Side-chain swaps in a minibinder against the phosphatase YihX

The target was the alpha-D-glucose-1-phosphate phosphatase YihX from Streptomycetaceae, possibly a single domain of the protein.

Target sequence: MLIVFDLMDTLLTDPFLRAHEAACGLTFVEFEAVRPDGVYHRLERGEITEDDYWRSLVDSGLNWDVEEFHRVRREGYAWIDGMRDLVSDCTVANTVVIGSNYADWIDEVVRDHLHGLDVDVFASCRLGVRKPSPRFFELVADATDTPLREMLLVDDKRVNTEAMAALGGIGVHFTDGTDARQALRKAGVAGV

Starting binder, 63 residues: MDKILKLLLDLYKKGDDKMKKIIEIIFAIVVGVASGKDIKDIKLPKDMEERFEDAEKYFNEKK

Here is the predicted structure of the unmutated complex.
């Protein structure tokens, strides 16, 4: 069985909002009122560069401190309780991959936080498509030579786990590491 | 304000396509007014999925 883990808010805490707020000094509401529409998803699909994204924010009238963004971002990643052990246990008897909607910072995050784990990474910024698009899962299936029906997704977003289930796989909606481990046992995942 | 945005997020997750469209409009108006804009000056975003993803992250950080 191929086990696909989401990264942000499933394995690691997501520093997205803290980093954006730190870079521009705006509250969540103030940022949402002025942010450019759809541009972050384009970054996540690899359609624009990080510099293009920063430029779009500046062009929208924001003061933007890229160095502060990355400083706060780097400080904000922490393993969610129980999830490093769960991923490690899954790799013993299963193929385990990361399936993430994320920007190209994901290479740094994987190097810094997932070292010692035997997992390949499939990021939206490299695939050109985001979850919950069926194409995301099809590309992962092809790259791993795994049928969709033999894939299991652990993800904190129901829209993603429902998309995996609609393709004939198993969707596990992530809430915490204890429930995730129990759900994987119930699904018949070896070694958990 | 957080209570209103949290309610809109929760309703958005449960709603059908028509309800989601209504909630998207309300979210944009609430955010715009809370930031000091007149209602007539509020632009309705084309990609509300991104906004609701941000809202989810916001409330996750407040836990």
């Amino acid at each position: 069985m191929l086990i696909v883990f989401d990264l942000m808010d499933t394995l690691l805490t997501d520093p997205f909002l803290r980093a954006h707020e730190a870079a521009c000094g705006l509250t969540f509401v103030e940022f949402e009122a002025v942010r450019p529409d759809g541009v972050y998803h384009r970054l996540e699909r690899g359609e624009i560069t990080e510099d293009d994204y920063w430029r779009s924010l500046v062009d929208s009238g924001l003061n933007w401190d890229v160095e502060e963004f990355h400083r706060v971002r780097r400080e904000g990643y922490a393993w969610i309780d129980g999830m490093r052990d769960l991923v490690s246990d899954c790799t013993v008897a299963n193929t385990v991959v990361i399936g993430s909607n994320y920007a190209d910072w994901i290479d740094e995050v994987v190097r810094d936080h997932l070292h010692g784990l035997d997992v390949d990474v499939f990021a939206s910024c490299r695939l050109g498509v985001r979850k919950p698009s069926p194409r995301f899962f099809e590309l992962v299936a092809d790259a791993t030579d795994t049928p969709l029906r033999e894939m299991l997704l652990v993800d904190d977003k129901r829209v993603n786990t429902e998309a995996m289930a609609a393709l004939g796989g198993i969707g596990v909606h992530f809430t915490d590491g204890t429930d995730a481990r129990q759900a994987l046992r119930k699904a018949g995942v070896a070694g958990v | 304000m957080d209570k209103i945005l949290k309610l809109l997020l929760d309703l958005y997750k449960k709603g059908d396509d028509k309800m989601k469209k209504i909630i998207e409009i309300i979210f944009a108006i609430v955010v715009g007014v809370a930031s000091g804009k007149d209602i007539k000056d509020i632009k309705l975003p084309k990609d509300m999925e991104e906004r609701f993803e941000d809202a989810e992250k916001y409330f996750n950080e407040k836990k």

The target site combined a hydrophobic patch (F16, L17, F28), a loop from R35 to G38 leading into a helix bearing H41, and charged residues including D9, D14, E32 and R130. The binder met it mainly with its third helix and the preceding loop. All structures and binding effects were computed, not measured, and may be mistaken. Each step applied swaps to the parent sequence, the best binder up to that point.

In step 1, L5Q+E50D+E56L was predicted to weaken binding greatly, and no reliable complex emerged. Binder L5 had rested on target F28, while E56 only grazed K157. E50 had formed a salt bridge with target R35 and hydrogen bonds to the backbone of G38, Y40 and H41. The shorter aspartate may have fallen short of these partners, although losing L5 could also have mattered.

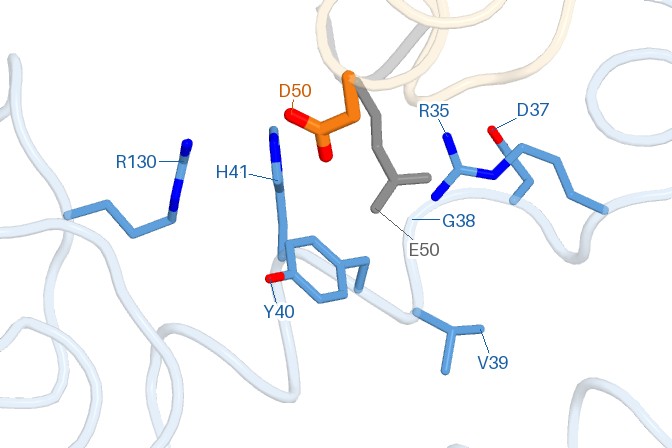
E50D overlaid on the parent's pose near target R35, G38, Y40 and H41, with the old side chain gray, the new one orange and target residues blue. Only one of the repeated predictions is pictured each time, with dashes for its possible hydrogen bonds; the text goes by what most predictions agree on, which may be fewer bonds.

Step 2, K37I+D47N+E61Q, was predicted to strengthen binding greatly and became the parent sequence. Binder position 37 gave up a hydrogen bond to the target A33 backbone, and position 47 lost its hold on G38 and H41, only brushing D37. Q61 hydrogen-bonded to the backbone of target D14, whereas E61 had engaged L17 and R18. Binder N60 also lost its bond to D9. These contacts hardly explained the gain. Removing negative charges near target D37 and D14 may have helped, but no swap was tested alone.

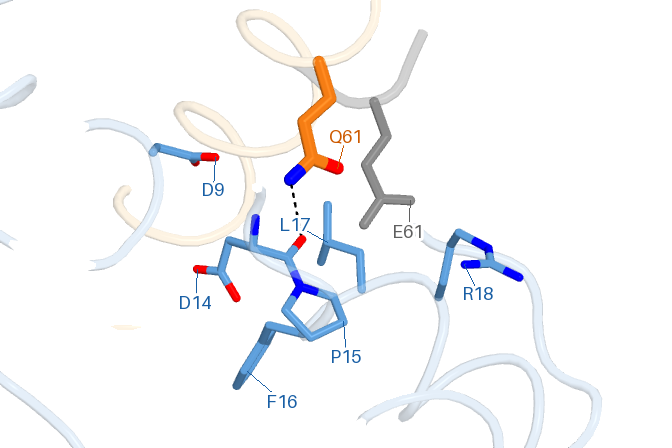
E61Q beside target D14, L17 and R18.

A large weakening of binding was predicted for P45F+E50K+D54N in step 3, with no dependable pose. Binder E50 and D54 had both paired with target R35. Lysine put a like charge beside that arginine and asparagine neutralized its other partner, which plausibly undid the pairing. P45 had made little contact but may have shaped the binder's loop.

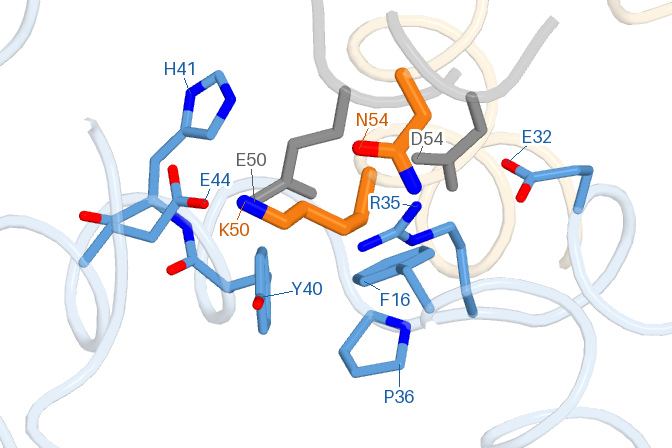
E50K and D54N overlaid on the parent's pose near target E32, R35 and H41.

Step 4 introduced E49D+E50P+K57F, which was predicted to weaken binding sharply and left the binder without a credible placement. Binder E49 had only skimmed target H41, whereas K57 had lain against D14, F16 and L17. Proline removed the E50 carboxylate and could also have distorted the third helix.

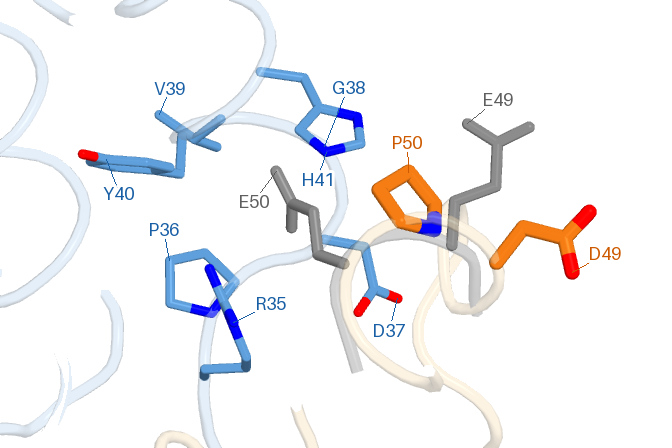
E50P and E49D overlaid on the parent's pose near target R35, G38 and H41.

On its own, A55G was predicted to weaken binding severely in step 5, and the pose became uncertain. Binder A55 had made only glancing contact with target F28, too little to explain this. Glycine favors helices poorly, so it may have loosened the helix carrying most of the interface.

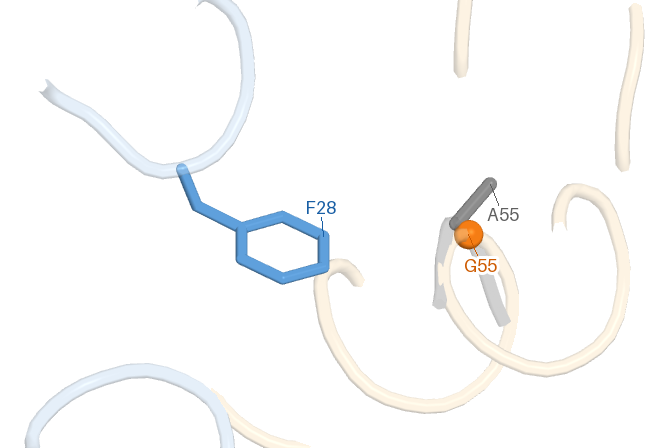
A55G beside target F28.

In step 6, K46E+E53D+E56R was predicted to weaken binding markedly, with no well-defined complex. Binder E53 had linked target H41 and R130 through a hydrogen bond and a salt bridge, a span perhaps too long for aspartate. E46 brought an acid near target D37, which K46 had bonded through its backbone, and R56 brought a positive charge near K157. Any of these could have contributed.

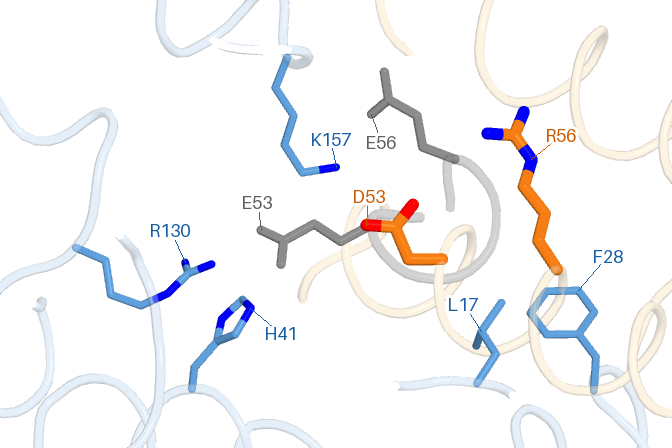
E53D and E56R overlaid on the parent's pose near target H41, R130 and K157.

Binding was predicted to weaken greatly with K46L+E53S+Y58W in step 7, and the model settled on no trustworthy pose. Serine lacked the charge and reach that binder E53 had offered target R130. Tryptophan may have crowded target L17 and F28, where Y58 had fitted, while L46 removed a positive charge near D37.

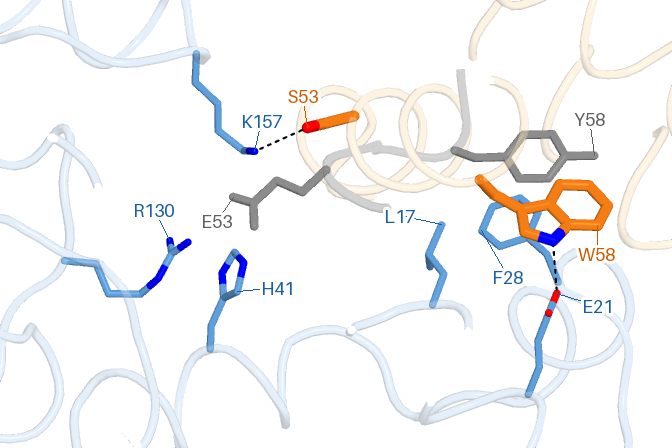
Y58W and E53S among target L17, F28, H41 and R130.

Step 8, K46I+R51S+Y58K, was predicted to weaken binding substantially and yielded no convincing complex. Binder R51 had hydrogen-bonded to the backbone of target E32 and R35 and formed a salt bridge with D37, a network serine could hardly reproduce. K58 placed a charge at the hydrophobic patch, and branched I46 may have strained the binder's loop. Their effects could not be separated.

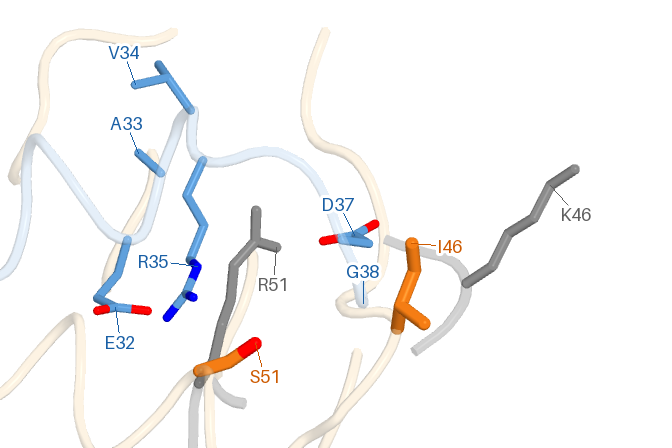
R51S and K46I overlaid on the parent's pose near target E32, R35 and D37.

For N47I+E49K+E50D in step 9, binding was predicted to weaken strongly, and the placement was unreliable. Binder N47 and E49 had only lightly touched target D37 and H41, respectively. E50D had also appeared in step 1, suggesting that charge without glutamate's length was insufficient, though it came with other swaps both times.

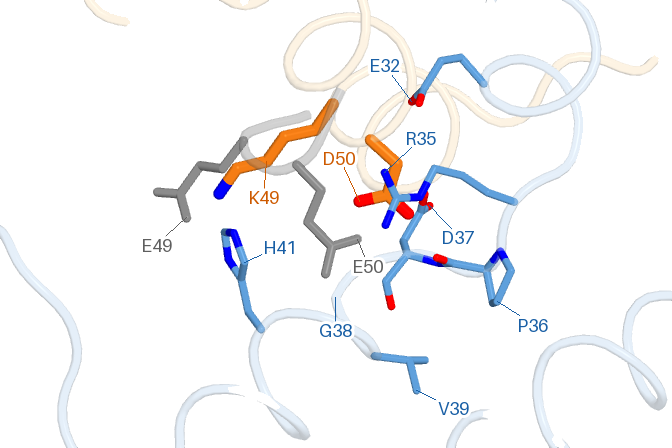
E50D and E49K overlaid on the parent's pose near target R35, D37 and H41.

In step 10, F27Y was predicted to weaken binding. Binder F27, in the second helix, had made no persistent target contact. Tyrosine brushed target F28 and E32, and binder D54 gained contact with F28. These contacts did not account for the loss; the added hydroxyl may have been poorly accommodated near the hydrophobic patch.

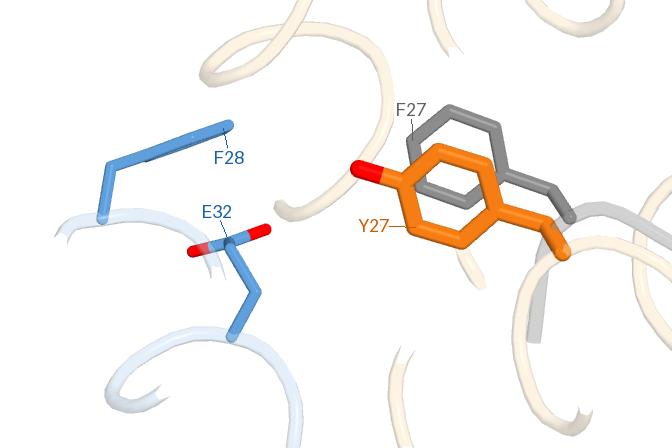
F27Y beside target F28 and E32.

A55V, in step 11, was predicted to leave binding essentially unchanged and was not kept. Valine sat more fully against target F28 than alanine had, as did binder L5 and D54, and M1 settled against V29. The position tolerated a larger hydrophobic group, but the extra contact brought no clear benefit.

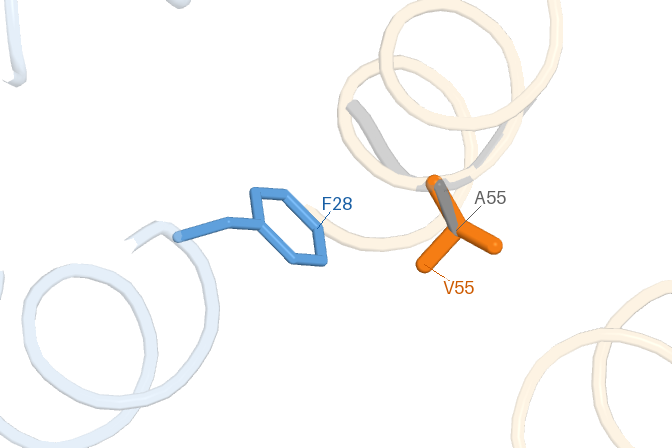
A55V beside target F28.

In step 12, I23A was predicted to strengthen binding, and it entered the parent sequence. Neither residue at this second-helix position touched the target consistently. Elsewhere, binder E49 gained a salt bridge with target R130, and N60 regained its hydrogen bond to D9. The smaller side chain may have acted indirectly, by adjusting how the binder's helices sat together.

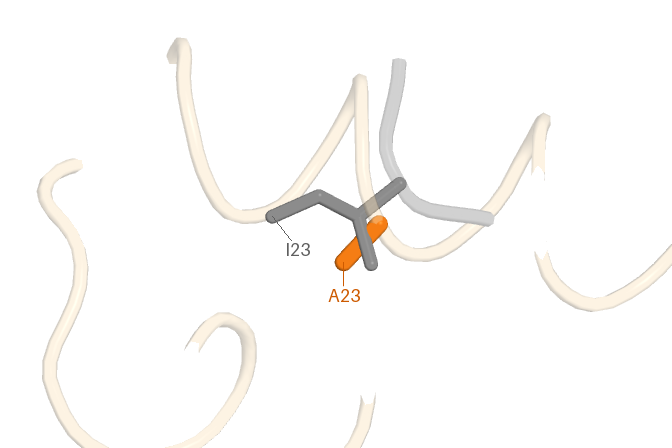
I23A, with no target residue near enough to draw.

No appreciable change in binding was predicted for M1I in step 13, so methionine stayed. Binder M1 had grazed target V29, and isoleucine made no lasting contact, suggesting that this terminus contributed little.

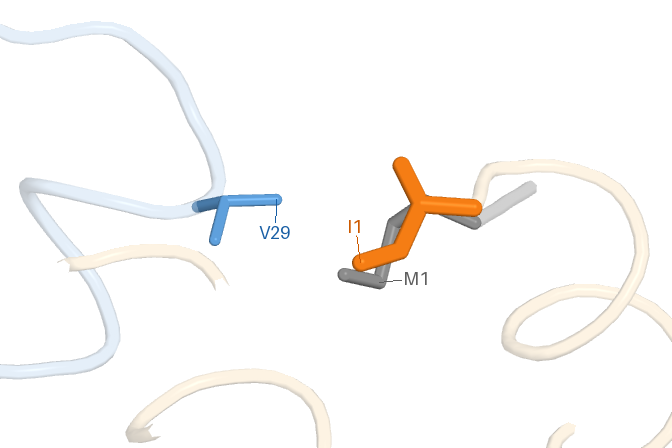
M1I near target V29.

Step 14, A34L+I37G+Y58N, was predicted to weaken binding heavily, leaving no secure pose. Binder A34 and I37 had only skimmed target V29 and A33, respectively, whereas Y58 had covered L17 and F28. Small, polar asparagine probably left that patch exposed, although added bulk at 34 or flexibility at 37 could have shared the blame.

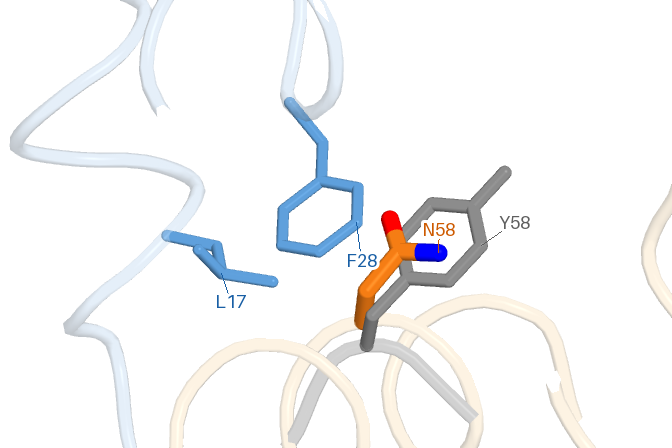
Y58N beside target L17 and F28.

The single swap E50S was predicted to weaken binding greatly in step 15. Serine still hydrogen-bonded to target R35 and touched H41, but the salt bridge and the bonds to the G38, Y40 and H41 backbone disappeared. Binder E49 and R51 also lost their salt bridges with target R130 and D37, respectively. This isolated the importance of E50, which appeared to hold its neighbors in place as well.

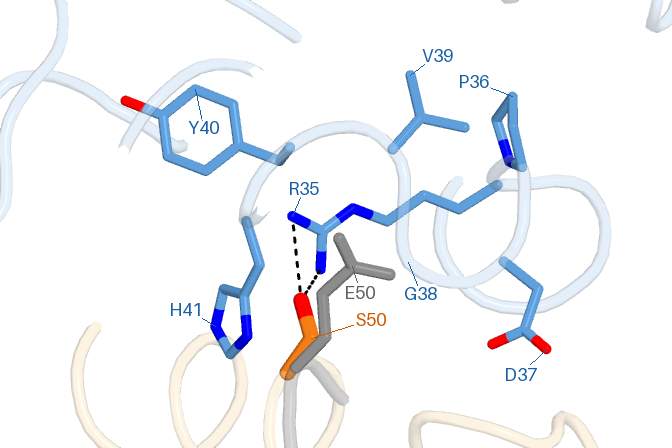
E50S among target R35, G38, Y40 and H41.

In step 16, I29L+E49D+A55V was predicted to strengthen binding, and all three swaps were retained. Binder L29, like I29, made no regular target contact. D49 lost the salt bridge with target R130 and only grazed H41, while V55 touched F28 lightly. Elsewhere, binder M1, F27 and S35 gained contact with target V29, E32 and E30, respectively, suggesting a subtle repositioning. A55V had been neutral alone in an earlier parent, and no single swap could be credited.

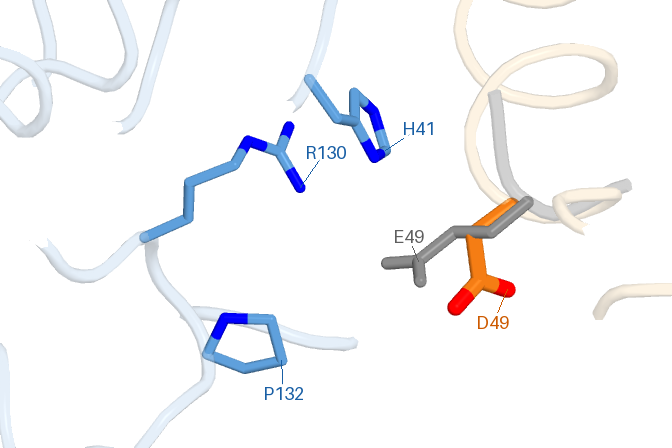
E49D near target H41 and R130.

This design was the best overall. It carried I23A+I29L+K37I+D47N+E49D+A55V+E61Q and was predicted to bind far more strongly than the starting binder, with a confidently modelled interface.

Final binder: MDKILKLLLDLYKKGDDKMKKIAEIIFALVVGVASGIDIKDIKLPKNMDERFEDVEKYFNQKK

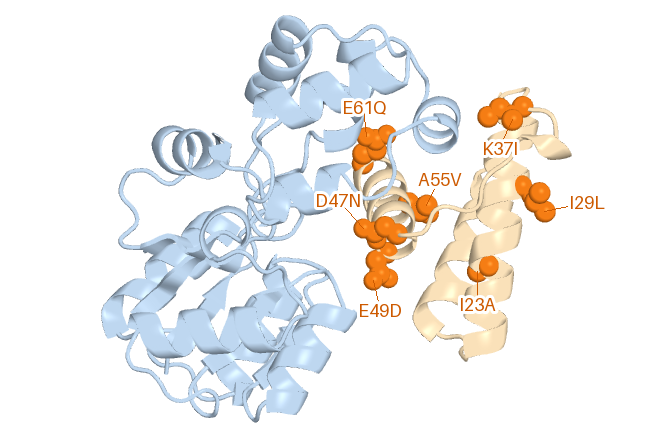
The whole final complex, with the target pale blue, the binder pale orange and side chains differing from the start as orange spheres.

The predictions favored a binder anchored by glutamate at 50, with the charge and length to engage both target R35 and the backbone from G38 to H41. Around it, the best design kept acidic D54 for target R35, E53 for H41 and R130, and basic R51 for E32 and D37. Binder K57 paired with target D14, and aromatic Y58 covered L17 and F28. These supporting positions were changed only in groups, so their individual requirements were less certain. Neutral amides at 47 and 61, alanine at 23, and alanine or valine at 55 were compatible with better predicted binding. The predictions argued against shortening, neutralizing or reversing the charge of E50, against glycine at 55 or tyrosine at 27, and, more tentatively, against replacing R51, E53 or Y58.